# Antibody variants against the STAS domain of RsbRA

The antibody Fv covered a mixed surface on the STAS domain of the *Bacillus subtilis* RsbT co-antagonist protein RsbRA. A helix with exposed nonpolar side chains lay on one side and a largely hydrophobic patch of strands on the other. Between them, a polar loop ran into another helix, each contributing a lysine. All structures and binding outcomes described here were computed, and none was measured.

Target sequence: SAPLIPVFENITVMPLVGTIDTERAKRIMENLLNGVVKHRSQVVLIDITGVPVVDTMVAHHIIQASEAVRLVGAKCLLAGIRPEIAQTIVNLGIDLSQVITKNTLQKGIQTALEMT

Starting Fv: VH: EVQLVESGGGLVQPGGSLRLSCAASGFTFSYYDMNWVRQAPGKGLEWVGEIEAKIYGGTTHYAESVKGRFTISRDDSKNSLYLQMNSLKTEDTAVYYCARDDWIIYDSGGSHETEFPWGQGTTVTVSS VL: DIVMTQTPLSLSVTPGQPASISCKSSQSLLNLYGNNLLNWVLQKPGQSPQRLIYEGSKRDSGVPDRFSGSGSGTDFTLKISRVEAEDVGVYYCMQTYVNLTFGQGTKLEIK

A model of the two together, with the target as the first chain:
Amino acid sequence: SAPLIPVFENITVMPLVGTIDTERAKRIMENLLNGVVKHRSQVVLIDITGVPVVDTMVAHHIIQASEAVRLVGAKCLLAGIRPEIAQTIVNLGIDLSQVITKNTLQKGIQTALEMT
Amino acid sequence: EVQLVESGGGLVQPGGSLRLSCAASGFTFSYYDMNWVRQAPGKGLEWVGEIEAKIYGGTTHYAESVKGRFTISRDDSKNSLYLQMNSLKTEDTAVYYCARDDWIIYDSGGSHETEFPWGQGTTVTVSS
Amino acid sequence: DIVMTQTPLSLSVTPGQPASISCKSSQSLLNLYGNNLLNWVLQKPGQSPQRLIYEGSKRDSGVPDRFSGSGSGTDFTLKISRVEAEDVGVYYCMQTYVNLTFGQGTKLEIK
């Protein structure tokens, strides 16, 4: 599963670990939205450091999750996009320019603190 | 293979300005955060600042000792990193290094064992 | 800013003897995944700095196994089991948790 972890008042992290298929992506979305409401999150970080493969499907699911978080009134950041993952995303032609992204969870948390 | 070459150092008076460059080769420059680090004569290493890759927002961060006086920029089409230094002080006298940030590649089998690439440095002397 | 404190600042060692360098950070460098974002860097005379240890205890490629890192959170140690002449230089701990911050350096000399 993918728990939401409140790391500060108003800031929550969802660390994703392992392979993400369509079924898991649906559970991630449900947990994310429920957790944002439950914790009254102002900023949510989705951390993909532990996701070994990011293909077109995974990238689109992540984008959909960030959009859903914004629709429920929270800001969303994506963290843990390593250079090799970034190269893969570019090679697949996926545009992440609409999503605030940081290379590490630590930088993501730093950014989230500045946003609150 | 991976190379970082700093240039633009020299002698400058207090209050003056100087622009440093770092030419990168042997890797996809646009995918990496880049840092400036300096070392005053006979002293230890001091972080100056960073600029993130544009995919990560291109945000800059600075050490308090240089904030407001130094500006980091990058030109991905030229594989180049820049440090614009204004209002220079004698304590800014140092060798300036550029460094690629590889620490974000942990648990990856591909590049986590690569050395933290540093340039050879360029010397800035601020003399009153 | 995260403050890194290194001890000792100077170390003079007889060849073949062990050496130990301590580094303390003002806050924990342990991330949510259990990785310590602490590095050890060596600057040999006349050279640019080069990383020896990452994540507190992992050796970089080509680093001899006489170098070992240990510790977690705020307290870290670099050990050299048998100091050799080529180990001369200044050792820095460097955190990569938030930006980069260095310890003051430990100058290692041969007696």

Numbering is sequential along each chain. Antibody residues are marked HC (heavy chain) or LC (light chain), and unmarked residues belong to the target.

In the starting model, HC Asp33, HC Glu50 and HC Asp101 formed salt bridges with Lys107, while HC Glu52 paired with Lys102. HC Tyr31 and HC Ile55 rested on the helix around Ala86, and HC Tyr56 lay along the loop from Thr101 to Asn103. LC Leu32 and LC Tyr33 covered the strands. Each mutant was compared with the baseline, meaning the best design up to that point.

## 1. HC Gly57Gln

HC Gly57Gln scored level with the baseline and was not kept. The CDR-H2 glycine had made no persistent contact, whereas the glutamine hydrogen-bonded to Lys102. HC His61 also reached Gln110 and Glu114, but losses elsewhere, including the backbone hydrogen bond from HC Ile55 to Thr101, may have offset these gains.

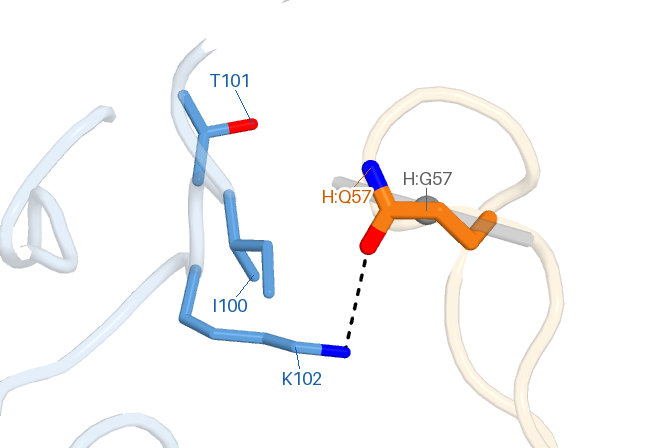
HC Gly57Gln is shown with the old residue in gray, the new side chain in orange, and target Ile100, Thr101 and Lys102 in blue. In every panel, a dashed line is a polar contact in that particular model; only those that persist from model to model count as bonds in the text.

## 2. HC Tyr31Asn/Trp103Asn/Ser108Arg

HC Tyr31Asn/Trp103Asn/Ser108Arg left predicted binding about the same, so the baseline stood. HC Asn31 stayed against Pro83 and replaced the tyrosine's packing on Gln87 with a hydrogen bond. Where the tryptophan had only grazed Thr104, HC Asn103 met Pro83 and hydrogen-bonded to Glu84. HC Arg108 brushed Val17 and Gly18, and HC Glu52 took over from HC Asp33 at Lys107. The contacts seemed to have been rearranged without net benefit.

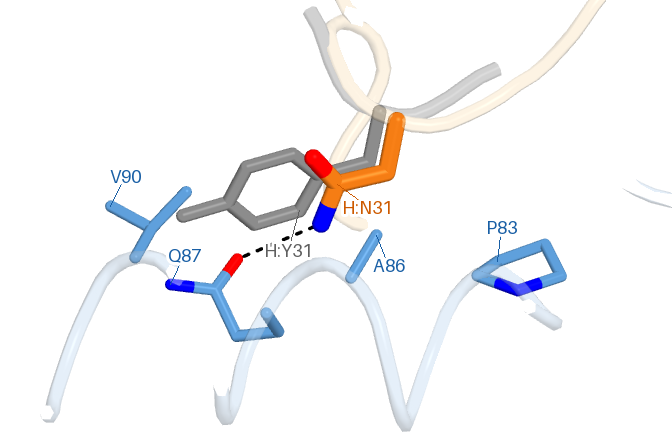
HC Tyr31Asn is shown beside target Pro83, Ala86, Gln87 and Val90.

## 3. HC Tyr31Met/Gly57Asn and LC Tyr33Thr

HC Tyr31Met/Gly57Asn with LC Tyr33Thr scored far below the baseline and was dropped. The complex could not be modelled reliably, leaving the new contacts unknown. HC Tyr31 had covered Pro83 and Gln87, while LC Tyr33 had lain against Pro15 and hydrogen-bonded to Asp47. Removing rings from both flanks plausibly did the damage, though no single edit could be blamed.

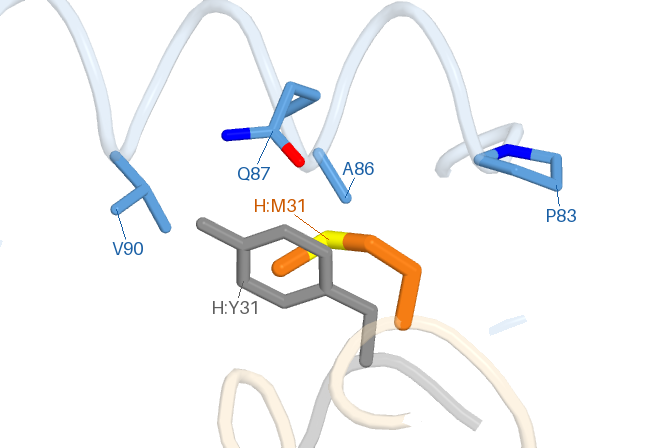
HC Tyr31Met is shown with target Pro83, Ala86, Gln87 and Val90.

## 4. HC Tyr31Asp

With HC Tyr31Asp, predicted binding was probably weaker, and the tyrosine was retained. The aspartate in CDR-H1 still met Pro83 but lost Gln87. A short, charged side chain would be expected to cover this helix face less well than a broad ring.

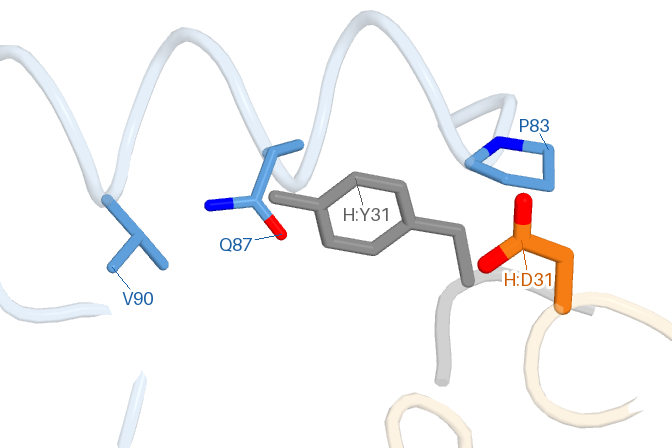
HC Tyr31Asp is shown near target Pro83, Gln87 and Val90.

## 5. HC Glu52Asn

HC Glu52Asn was predicted to diminish binding and was set aside. The CDR-H2 glutamate had formed a salt bridge with Lys102, which the shorter, neutral asparagine could not supply. That loss was the likely cause, although there was no dependable model of the mutant to inspect.

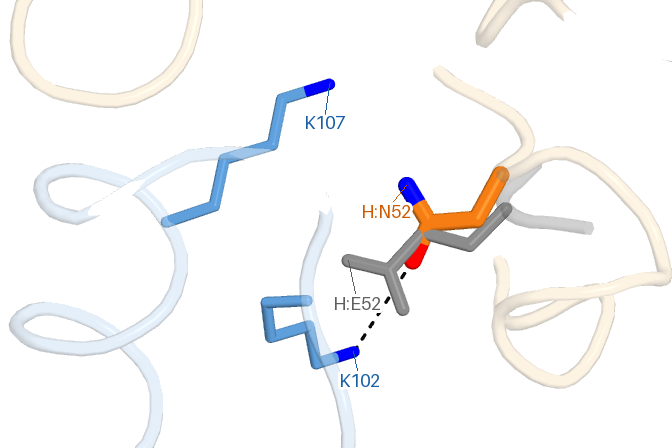
HC Glu52Asn is shown with target Lys102 and Lys107.

## 6. HC Trp103Tyr/Ile104Leu/Ser111Gln

HC Trp103Tyr/Ile104Leu/Ser111Gln scored far above the baseline and replaced it. In CDR-H3, HC Tyr103 settled against target Asn103, whereas the tryptophan had only skimmed Thr104. HC Leu104 gave up the isoleucine's faint touch on Arg82, and HC Gln111, like the serine, had no lasting partner.

Farther away, HC Thr28 engaged Gln87 and HC Tyr31 extended onto Ala86, while HC Ile55 lost its bond to Thr101 and HC Tyr106 left Thr49. The altered loop may have let CDR-H1 sit closer to the helix, but the credit belonged to the edits as a group.

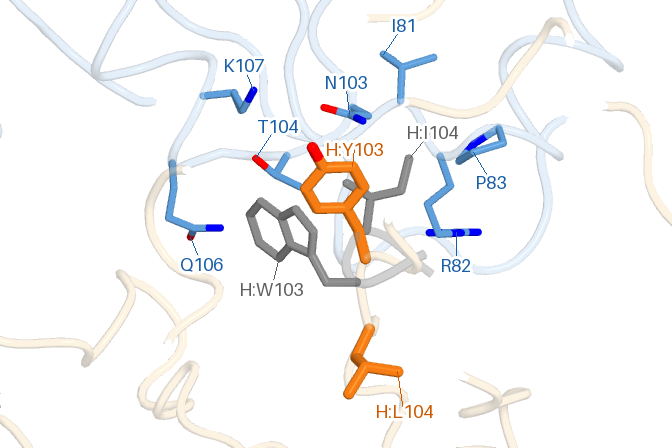
HC Trp103Tyr/Ile104Leu is shown among target residues including Arg82, Pro83, Asn103 and Thr104.

## 7. LC Val98Leu

LC Val98Leu made no appreciable difference to the calculation and was not carried forward. The longer CDR-L3 side chain rested on Gln110, which the valine had scarcely reached. Extra contact with this flexible polar residue was apparently worth little.

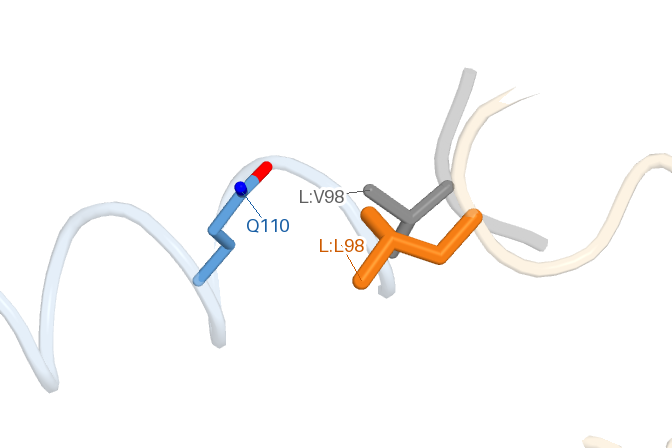
LC Val98Leu is shown next to target Gln110.

## 8. HC Asp102Tyr

Predicted binding was essentially unchanged by HC Asp102Tyr, and the baseline stayed. The aspartate had no regular partner, and the tyrosine only grazed Asn103. Neighbouring HC Tyr103 gained a hydrogen bond to Glu84 without evident benefit. The position probably tolerated such different side chains because neither engaged the target closely.

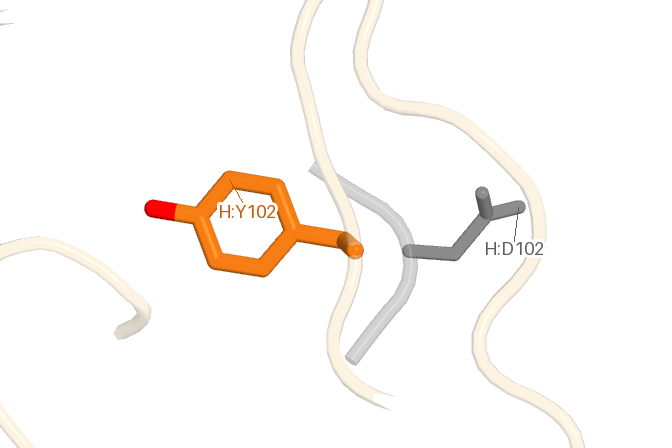
HC Asp102Tyr is shown with no target residue near enough to draw.

## 9. HC Ile55Phe/Asp102Tyr and LC Tyr97Thr

HC Ile55Phe/Asp102Tyr with LC Tyr97Thr was favored by the calculation and became the baseline. In the preceding baseline, HC Ile55 had leaned only on Leu96. The phenylalanine nestled among Ile81, Ala86, Ile89, Val90 and Thr101, and restored the backbone hydrogen bond to Thr101. HC Tyr31 also reached Val90, although the hydrogen bonds from HC Thr28 to Gln87 and HC Asp33 to Asn103 disappeared.

HC Tyr102 only brushed Asn103 and Gln106, and LC Thr97 kept little of the tyrosine's contact with Gln106. Better filling of the hydrophobic pocket was the most plausible explanation, but the phenylalanine was never tested alone.

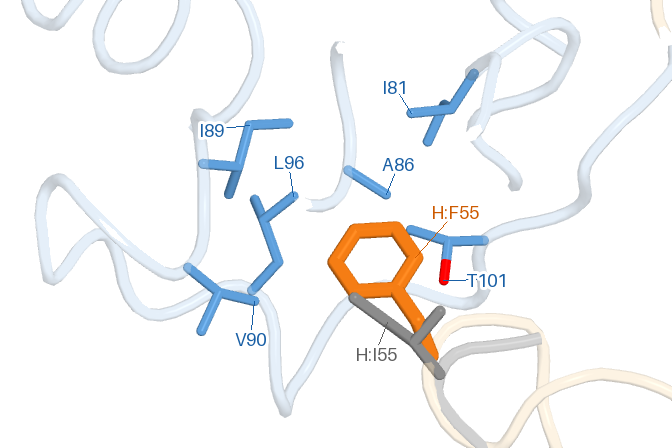
HC Ile55Phe is shown with target Ile81, Ala86, Ile89, Val90, Leu96 and Thr101.

## 10. HC Tyr31Asp/Phe55Ile/Tyr56Asp

Predicted binding was far weaker for HC Tyr31Asp/Phe55Ile/Tyr56Asp, which was discarded. No trustworthy placement of the antibody emerged. The edits removed the rings covering the helix and its pocket, along with HC Tyr56, which had lain against Ile81, Lys102 and Asn103 and hydrogen-bonded to the Ile81 backbone. Smaller side chains presumably left gaps, and the carboxylates would have been costly to bury.

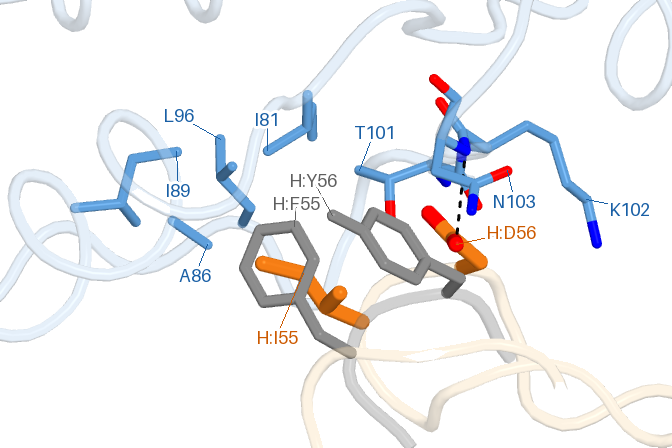
HC Phe55Ile/Tyr56Asp is shown with target residues including Ile81, Ala86, Thr101, Lys102 and Asn103.

## 11. LC Asn99Leu

LC Asn99Leu was predicted to boost binding and was adopted. The CDR-L3 asparagine had made no stable contact with the target, and the leucine only just reached Gln110, while LC Tyr33 lost its packing against Asp47. These contacts did not explain the gain.

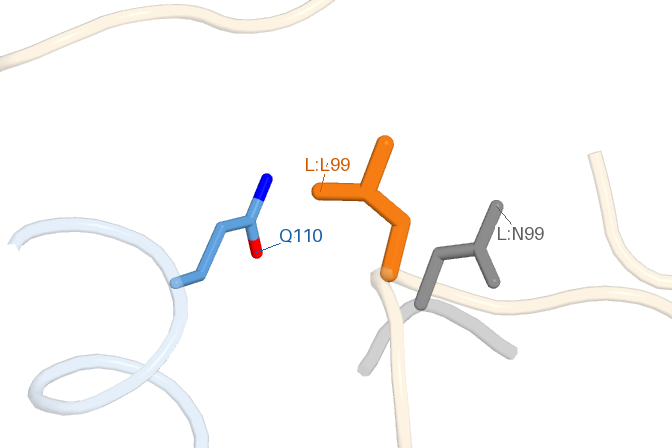
LC Asn99Leu is shown near target Gln110.

## 12. HC Tyr31Asp/Phe55Ile/Gln111Phe

The calculation strongly disfavored HC Tyr31Asp/Phe55Ile/Gln111Phe, and the baseline was kept. The binding mode was too uncertain to interpret. Previously, HC Tyr31 had spanned Pro83, Ala86, Gln87 and Val90, HC Phe55 had filled the adjoining pocket, and HC Gln111 had come to rest on Thr49. HC Tyr56 was intact this time, so a large drop did not require its removal.

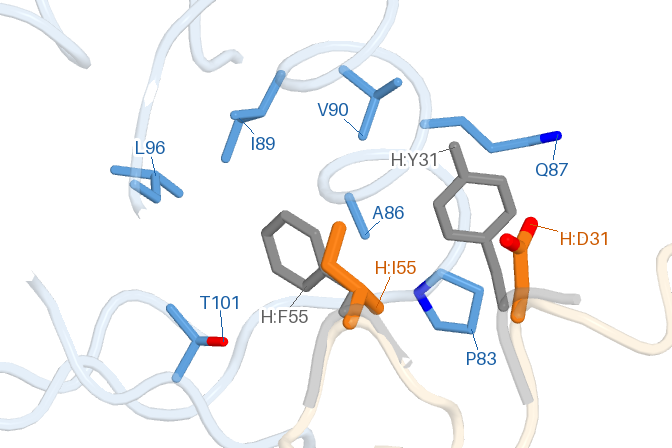
HC Tyr31Asp/Phe55Ile is shown with target residues including Pro83, Ala86, Gln87, Ile89 and Val90.

## 13. HC Tyr103Phe

HC Tyr103Phe scored on a par with the baseline, so the tyrosine remained. Both rings lay against Arg82 and Pro83, suggesting that the hydroxyl added little in this setting. LC Leu32 lost its contact with Val7 at no clear cost.

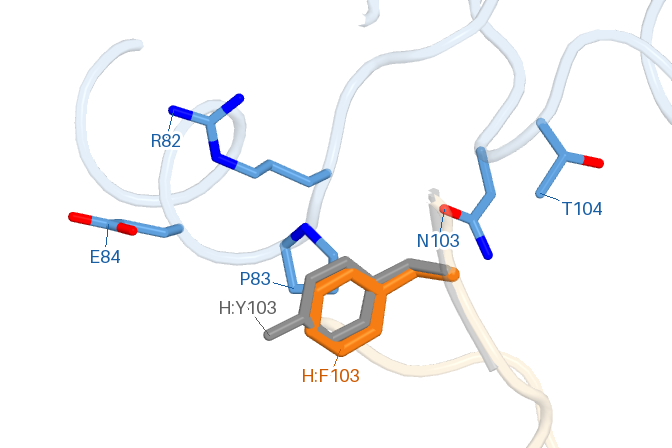
HC Tyr103Phe is shown beside target Arg82, Pro83, Glu84, Asn103 and Thr104.

## 14. HC Tyr31Arg/Phe55Ile/His112Glu

HC Tyr31Arg/Phe55Ile/His112Glu scored far below the baseline and was not retained. HC Arg31 held Pro83 and Gln87 but lost Ala86 and Val90. HC Ile55 kept the backbone bond to Thr101, yet its packing shrank to Ala86 alone. Neither side chain at HC position 112 engaged the target, and CDR-H3 lost contacts with Arg82, Asn103 and Thr104. New hydrogen bonds elsewhere, to Glu84 and Gln110, apparently could not make up for the reduced coverage.

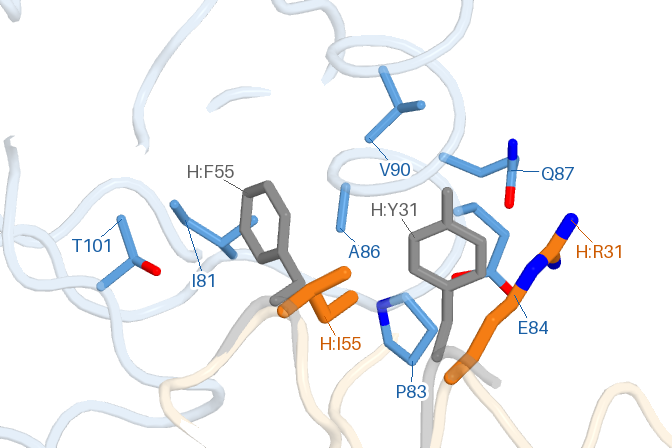
HC Tyr31Arg/Phe55Ile is shown with target residues including Ile81, Pro83, Ala86, Gln87, Val90 and Thr101.

## The best design and what the target wants

Mutant 11 was the best design overall and scored far above the start. It carried HC Ile55Phe/Asp102Tyr/Trp103Tyr/Ile104Leu/Ser111Gln and LC Tyr97Thr/Asn99Leu, and its interface was predicted with confidence.

Final Fv: VH: EVQLVESGGGLVQPGGSLRLSCAASGFTFSYYDMNWVRQAPGKGLEWVGEIEAKFYGGTTHYAESVKGRFTISRDDSKNSLYLQMNSLKTEDTAVYYCARDYYLIYDSGGQHETEFPWGQGTTVTVSS VL: DIVMTQTPLSLSVTPGQPASISCKSSQSLLNLYGNNLLNWVLQKPGQSPQRLIYEGSKRDSGVPDRFSGSGSGTDFTLKISRVEAEDVGVYYCMQTTVLLTFGQGTKLEIK

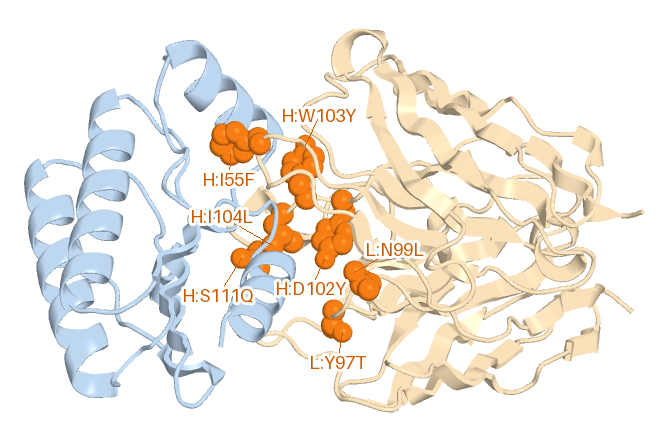
The whole final complex is shown with the target in pale blue, the antibody in pale orange, and side chains that differ from the start as orange spheres.

The predictions favored an acidic centre flanked by aromatic and aliphatic side chains. HC Asp33, HC Glu50 and HC Asp101 surrounded Lys107, and HC Glu52 paired with Lys102, the latter pairing supported by a single edit. Rings suited the helix and adjoining loops: HC Tyr31 along the helix face, HC Phe55 in the pocket, HC Tyr56 against Ile81 and Lys102, and either tyrosine or phenylalanine at HC position 103. On the strands, LC Leu32 supplied nonpolar cover and LC Tyr33 a hydrogen bond to Asp47. Leucine was preferred to asparagine at LC position 99, for reasons that remained unclear.

The predictions argued against replacing HC Glu52 with a short neutral residue, probably against aspartate at HC position 31, and strongly against combinations that removed several well-seated rings. Extra contacts from HC position 57 or LC position 98 brought no predicted gain.